Interviewer: The target is a short-chain dehydrogenase: MNYSSVLITGANSGLGFEAARQFAEKEGISRIILACRDKNRAEEALRQLEASTGKAIFEILLVDVGDVESCRQAVDNLDSPVDAIILNAGGGGGTTPTELTKDGVMFIFAINVLGHVQFTNHLIKKNKLSTGGSVMYVASFAARGAPEVGAGRPPIQKGSIEEWRSVVNGDKFAENKNYTDIYGSVKLMGALWTMSMAREHTDKRFITVDPGMARGTSGTVSLPWHQRWVMDSAMWVMQKLGKAHSVDVGAKRYVDVLLNSDEFKTGAWWGSKKGMTGALANQVDHWPEIIGSQSAQNNANTVINQFLTA

The starting minibinder is: MNEDFTEDDYKKLLRLLFKFIDYLKNGDSKTGEDKVTQKDIDDFMILLYRFLMYIQFEYDINPQE

This is the structural model for those sequences.
Amino acid sequence: MNYSSVLITGANSGLGFEAARQFAEKEGISRIILACRDKNRAEEALRQLEASTGKAIFEILLVDVGDVESCRQAVDNLDSPVDAIILNAGGGGGTTPTELTKDGVMFIFAINVLGHVQFTNHLIKKNKLSTGGSVMYVASFAARGAPEVGAGRPPIQKGSIEEWRSVVNGDKFAENKNYTDIYGSVKLMGALWTMSMAREHTDKRFITVDPGMARGTSGTVSLPWHQRWVMDSAMWVMQKLGKAHSVDVGAKRYVDVLLNSDEFKTGAWWGSKKGMTGALANQVDHWPEIIGSQSAQNNANTVINQFLTA
Amino acid sequence: MNEDFTEDDYKKLLRLLFKFIDYLKNGDSKTGEDKVTQKDIDDFMILLYRFLMYIQFEYDINPQE
Repeated sequence: MNYSSVLITGANSGLGFEAARQFAEKEGISRIILACRDKNRAEEALRQLEASTGKAIFEILLVDVGDVESCRQAVDNLDSPVDAIILNAGGGGGTTPTELTKDGVMFIFAINVLGHVQFTNHLIKKNKLSTGGSVMYVASFAARGAPEVGAGRPPIQKGSIEEWRSVVNGDKFAENKNYTDIYGSVKLMGALWTMSMAREHTDKRFITVDPGMARGTSGTVSLPWHQRWVMDSAMWVMQKLGKAHSVDVGAKRYVDVLLNSDEFKTGAWWGSKKGMTGALANQVDHWPEIIGSQSAQNNANTVINQFLTA
Repeated sequence: MNEDFTEDDYKKLLRLLFKFIDYLKNGDSKTGEDKVTQKDIDDFMILLYRFLMYIQFEYDINPQE
């Protein structure tokens, strides 16, 4: 597949911004869509990208991935098909991550999974993803566990319909709110949905990528200055220890995985072979019982879609 | 702080952070408790990740009640 157009959610900062910059340097890429929630931040990002790349191939699509109606409308507003979408937007959900939305899902689930699934489903329904086009879901090592940072596997037993429903609505975490478990479980469902979609849409490509432990993302802007300094310094130390990498290395994973489709085949989840940095490998080996379970994958997809029709 | 990342966790993170900054500046000239160990590296990685997650989730209890 020769890609000429790429849409990136959350492209105004961090990994998404850097990926947009790197895509602009690739031959054949002639259209990059910055799918962002905040108009002013998106316009500033566009100005910076044009200045640094010398290219006028960027455009803005306003979308709030936390709002399924905004996702539907953003697809309707898209003028022509795209060759690839990178579902990068998300985060920790701020101060009320487990508060339920009007759709009955945790807010953290809405911004990392539900909105992206709605955007993708509507994009395909409206024929706005090119023939042979790609969907990349951005997951996290937290979704398969990272023992080296004390992050165990998400607390998923079999990935039954009932279990996934309890993740989506927060019931699974009601007695013991562990943010690593919540975030990891949410990202795991997104990755498993992606694998299910790869089998459902054999005419498209569905891939998952982990950026690794990346230093220099923009998630710290609201912090008190002393906590920001601590985090920035600690991440610098982690990079010196080889346990983190710069944002450009993380973003390069998006570019390499997307543009090398012969190597990075549909239905697989690509991330660090070991730990949180280094060479990419299929993540199924970290947890074959769940990541490799077609039943768990299909159940995740089914449950997600139940909250879109409710 | 919260039960996933306590004030004691933050203090320990700070101690380890400054120990590593000193190590990177001055090298492996320290002995005893000042020497950087593999346990120090492991503890630092665990605490930093907990701090990152705490930052992602400022507060997990809804005060609406």

Designer: Every structure here is computed, and every verdict on binding comes from a predicted score rather than a measurement.

Interviewer: What does L24F, in the binder's first helix, do?

Designer: It ranks better and becomes the working design. Leucine rests against the target's W236 and K240; phenylalanine keeps both and also reaches L241. The larger ring probably covers more of this hydrophobic helix face, though contacts also shift at the binder's distant C-terminal tail.

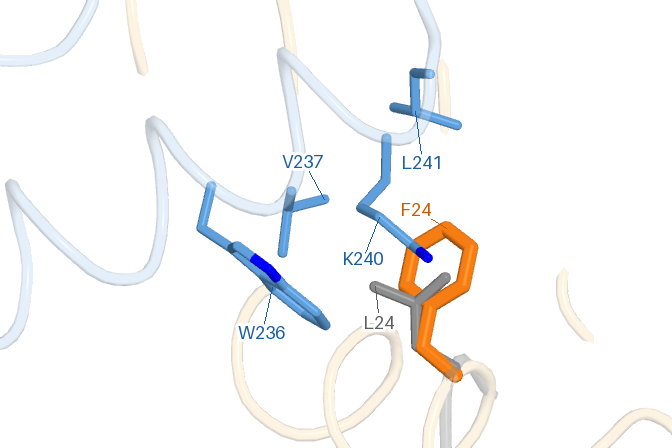
L24F, with the old side chain gray, the new one orange, and target residues W236, V237, K240 and L241 blue. In every panel, a dashed line is a polar contact in that particular model; some don't hold up in repeat predictions, and the text doesn't count them.

Interviewer: And the same swap in the second helix, L48F?

Designer: Predicted affinity rises, so F48 is carried forward. Leucine touches the target's A234 and M238, and the ring adds M231 and M235. Flexible methionines mould well around aromatic rings, and the small alanine leaves room, which may explain the gain.

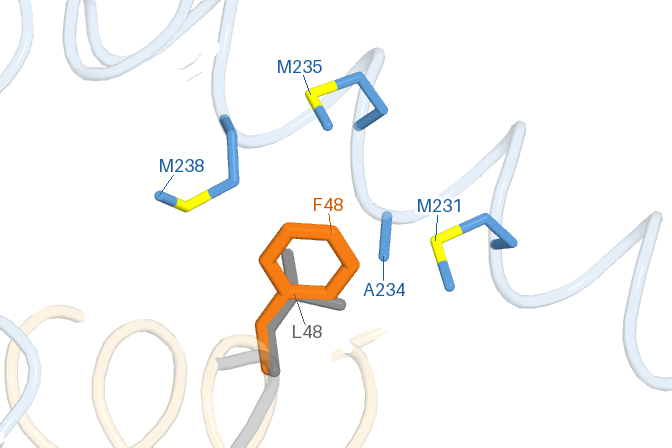
L48F among target residues M231, A234, M235 and M238.

Interviewer: What about F44W, a turn earlier on that helix?

Designer: It is predicted to be tolerated, without benefit, so F44 stays. Either ring lies against the target's A234, V237 and M238. Tryptophan's extra bulk finds no new partner, which suggests that phenylalanine already covers this patch.

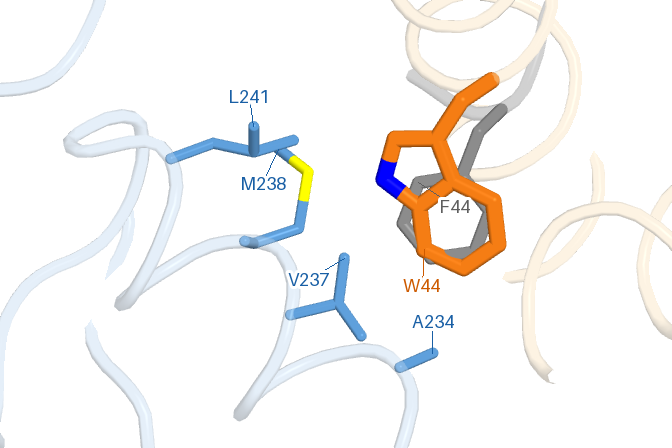
F44W beside target residues A234, V237, M238 and L241.

Interviewer: How does a candidate with F51R, L52M and Y59A, all in the second helix, fare?

Designer: It ranks about the same and is set aside. F51 touches the target's V230 and M231; arginine keeps M231 and hydrogen-bonds to Q227. L52 sits against the target's M213 and M231, whereas methionine only grazes M231. Alanine gives up Y59's contacts with the target's L223 and P224, along with its bond to Q227. Arginine's new bond might offset some losses, but the effects cannot be separated.

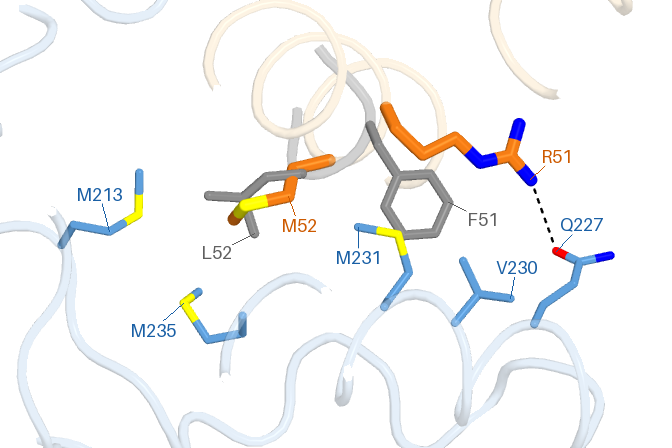
F51R and L52M near target residues M213, Q227, V230 and M231.

Interviewer: What happens with F51L alone?

Designer: Predicted affinity holds steady, and the working design keeps F51. Leucine loses the target's V230 but still meets M231, so an aromatic ring seems unnecessary here.

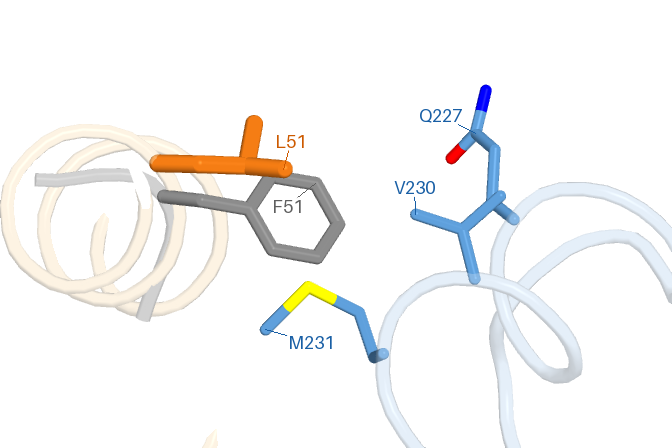
F51L with target residues Q227, V230 and M231.

Interviewer: And M45L, also in the second helix?

Designer: The score barely distinguishes them, so M45 remains. Both side chains contact the target's E148 and V149, along with M238 and K243. A branched hydrophobic residue apparently fills this space as well as a flexible one.

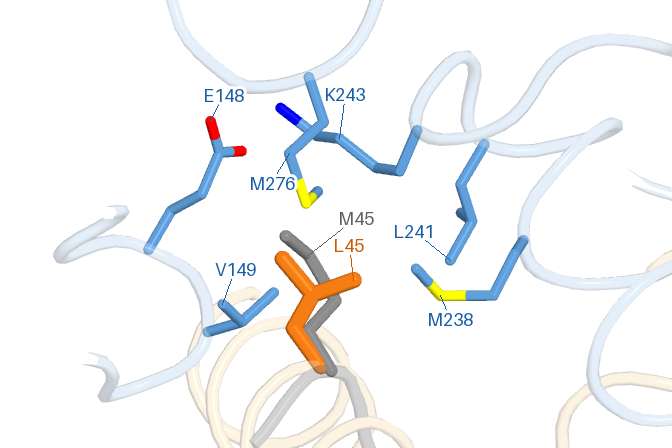
M45L among target residues E148, V149, M238 and K243.

Interviewer: Suppose L13M in the first helix is combined with F51R and with E65S at the tail's tip?

Designer: That candidate ranks level with the working design, and none of its swaps is kept. L13 has no lasting contact, and methionine merely brushes the target's V230 and M231. R51 again trades V230 for a hydrogen bond to Q227. E65 only skims the target's S13, G14 and L15, while serine bonds to S13, but the binder's Q64 loses its backbone bond to L15. The gains and losses may cancel.

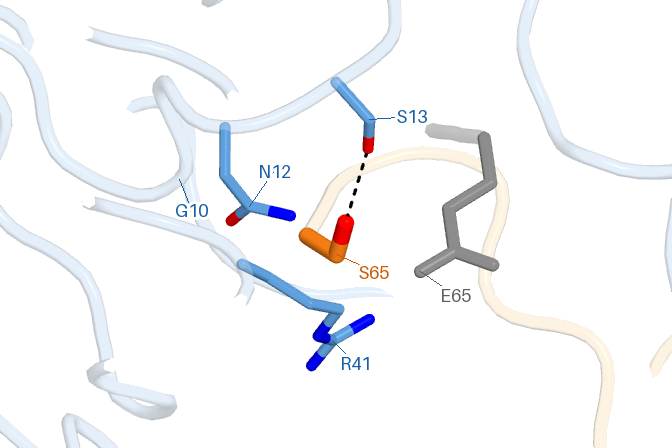
E65S near target residues N12 and S13, with the old binder laid onto the new pose.

Interviewer: What does F57Y do, late in the second helix?

Designer: The swap is predicted to be neutral, and F57 stays. Phenylalanine nestles against the target's G92, P97, I108 and Y179, whereas tyrosine, with its added hydroxyl, retains only Y179. The contacts don't explain why that loss costs nothing in rank.

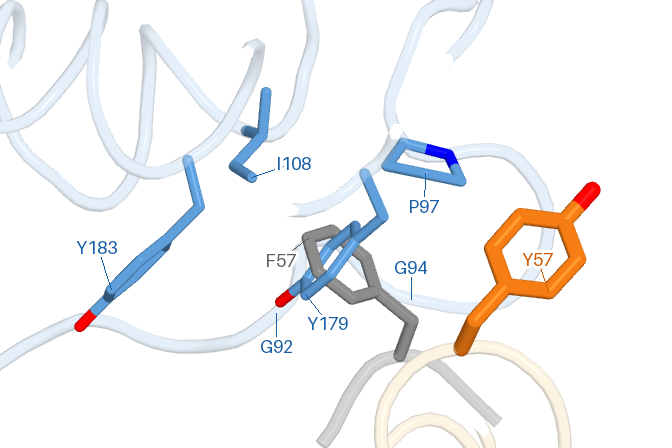
F57Y with target residues G92, P97, I108 and Y179.

Interviewer: How about D4N, D60N and E65I, in the binder's end loops?

Designer: The modelled interface improves, and all three enter the working design. D4 hardly reaches the target, but asparagine hydrogen-bonds to the backbone of its K177 and Y179 and leans on Y179. N60 gives up aspartate's bonds to the target's G93 and G94. The tail's tip relocates: I65 lies against the target's F141 and M213, and its backbone bonds to S140 and F141. Each swap removes a negative charge, which could make these loops easier to bury, but no single one can take the credit.

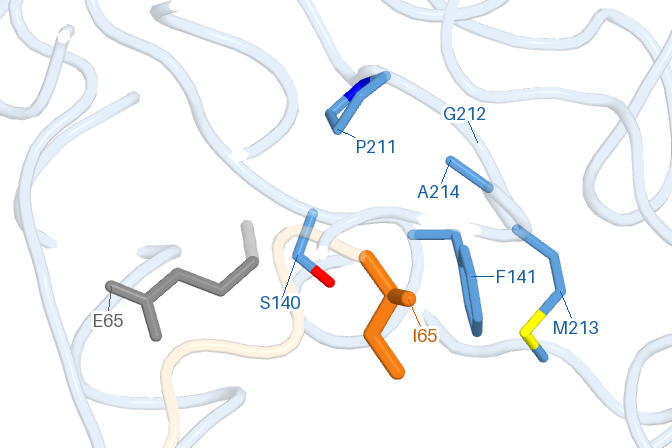
E65I near target residues S140, F141 and M213, with the old binder laid onto the new pose.

Interviewer: What if that last residue becomes proline, I65P?

Designer: The ranking hardly moves, so I65 is retained. Proline, which has no backbone NH to donate, loses the bonds to the target's S140 and F141 and settles against L15 and P211 instead of F141 and M213. The tip seems to have more than one acceptable resting place.

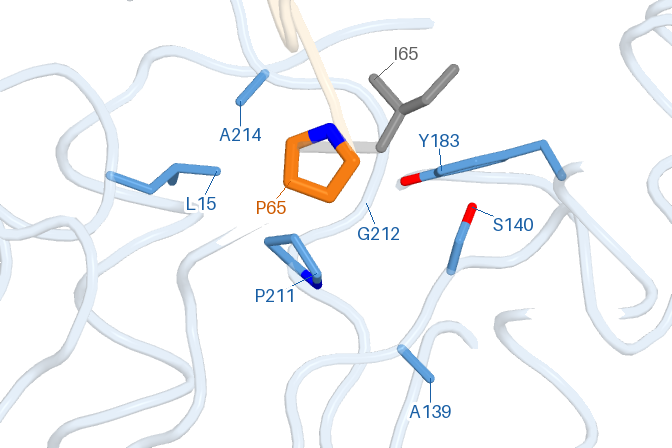
I65P with target residues L15, S140 and P211.

Interviewer: What comes of N4V and F51I together with I61T in the tail?

Designer: This candidate is inferior by the score and is dropped. Valine cannot make N4's side-chain bonds to the target's K177 and Y179, and the binder's N2 loses its bond to Y179 too. Threonine keeps I61's backbone bond to the target's G92 but not its packing against G219 and L223. I51 holds only the target's M231, as the tolerated leucine does, so the loop swaps are the likelier causes.

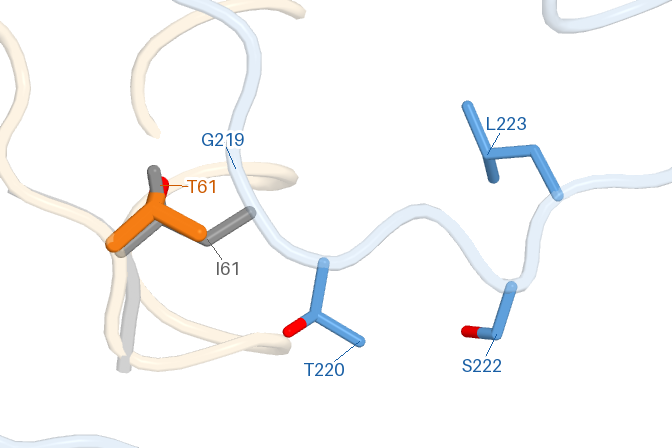
I61T beside target residues G219, S222 and L223.

Interviewer: And N4V with the second-helix swaps F44R and Y49F?

Designer: Predicted affinity falls sharply, and the working design stands. V4 again loses its hold on the target's K177 and Y179. Where F44 covers the target's A234, V237 and M238, arginine makes only glancing contact with V237 and L241. F49 keeps tyrosine's partners and adds the target's M213. Putting a charge in place of a ring on a hydrophobic patch plausibly does much of the harm, though that swap is not isolated.

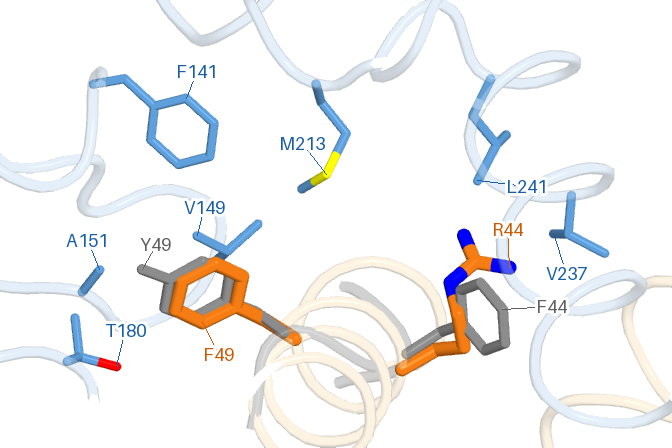
Y49F and F44R with target residues F141, V149, M213, V237 and L241.

Interviewer: What does Y49F do by itself?

Designer: It ranks about the same, and Y49 stays. Both rings contact the target's F141, V149, A151 and T180, so the hydroxyl looks dispensable. That points to F44R, N4V or their combination as the source of the previous fall.

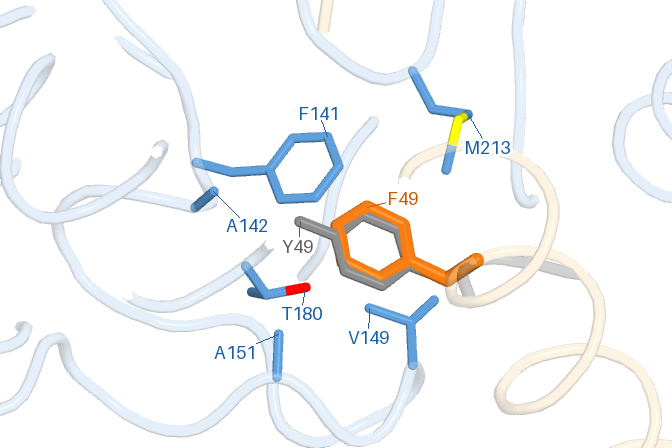
Y49F among target residues F141, V149, A151 and T180.

Interviewer: How do F20Y in the first helix and F48L and E58V in the second fare together?

Designer: The combination is predicted to be damaging and is not adopted. Y20 touches the target's V237 and L241, just as phenylalanine does. L48 loses the ring's contact with the target's M231, and V58 exchanges glutamate's hydrogen bond to Y179 for contact with T95. Since L48F alone ranks better, reversing it probably contributes, although the other swaps may too.

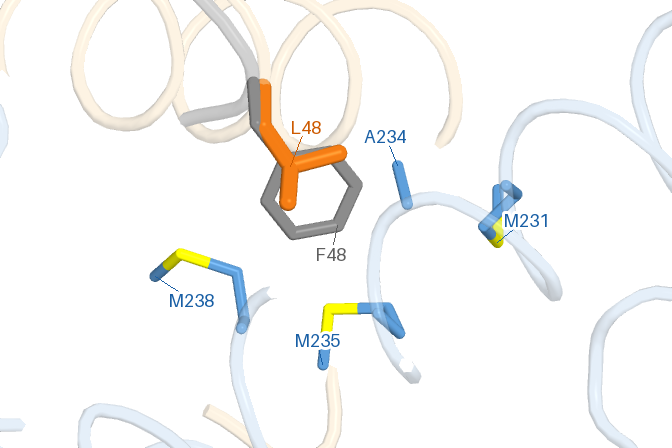
F48L against target residues M231, A234, M235 and M238.

Interviewer: What about I65V at the tail's tip?

Designer: Predicted affinity is essentially unchanged, and I65 remains. Valine still touches the target's F141 and M213 and keeps the backbone bond to S140, though not the one to F141. A smaller branched side chain appears sufficient.

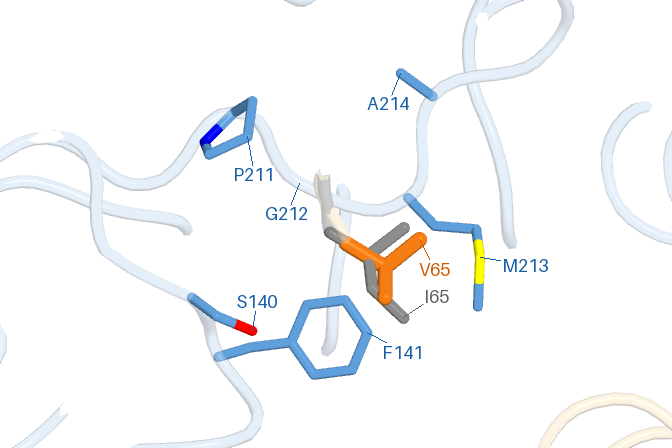
I65V beside target residues S140, F141 and M213.

Interviewer: Which design ranks best overall?

Designer: The one carrying L24F, L48F, D4N, D60N and E65I. It ranks far better than the start, and its interface is predicted with confidence. Its sequence is: MNENFTEDDYKKLLRLLFKFIDYFKNGDSKTGEDKVTQKDIDDFMILFYRFLMYIQFEYNINPQI

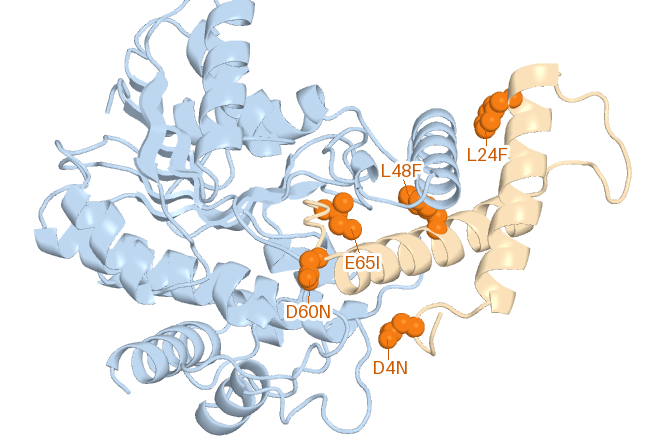
The whole final complex, with the target pale blue, the binder pale orange and the side chains that differ from the start as orange spheres.

Interviewer: So what does this target want from a binder?

Designer: The predictions favor broad hydrophobic cover of the target's helix from W229 to L241. Phenylalanine at binder positions 24 and 48 has the clearest support, each outranking leucine on its own, while L17, F20 and F44 share that surface. Position 44 accepts phenylalanine or tryptophan, 45 methionine or leucine, and 51 is permissive. Either phenylalanine or tyrosine serves at 49, facing the target's F141 and V149, and at 57, facing its Y179.

In the binder's loops, the predictions favor uncharged residues at 4, 60 and 65, taken as a set. That includes a hydrogen-bond donor at 4 and a nonpolar residue at 65, where isoleucine, valine and proline rank alike. Extra bulk that reaches nothing new brings no predicted gain. Avoid shrinking 24 or 48 to leucine and, on the less certain evidence of combined swaps, avoid a charge at 44, valine at 4 and a small polar residue at 61.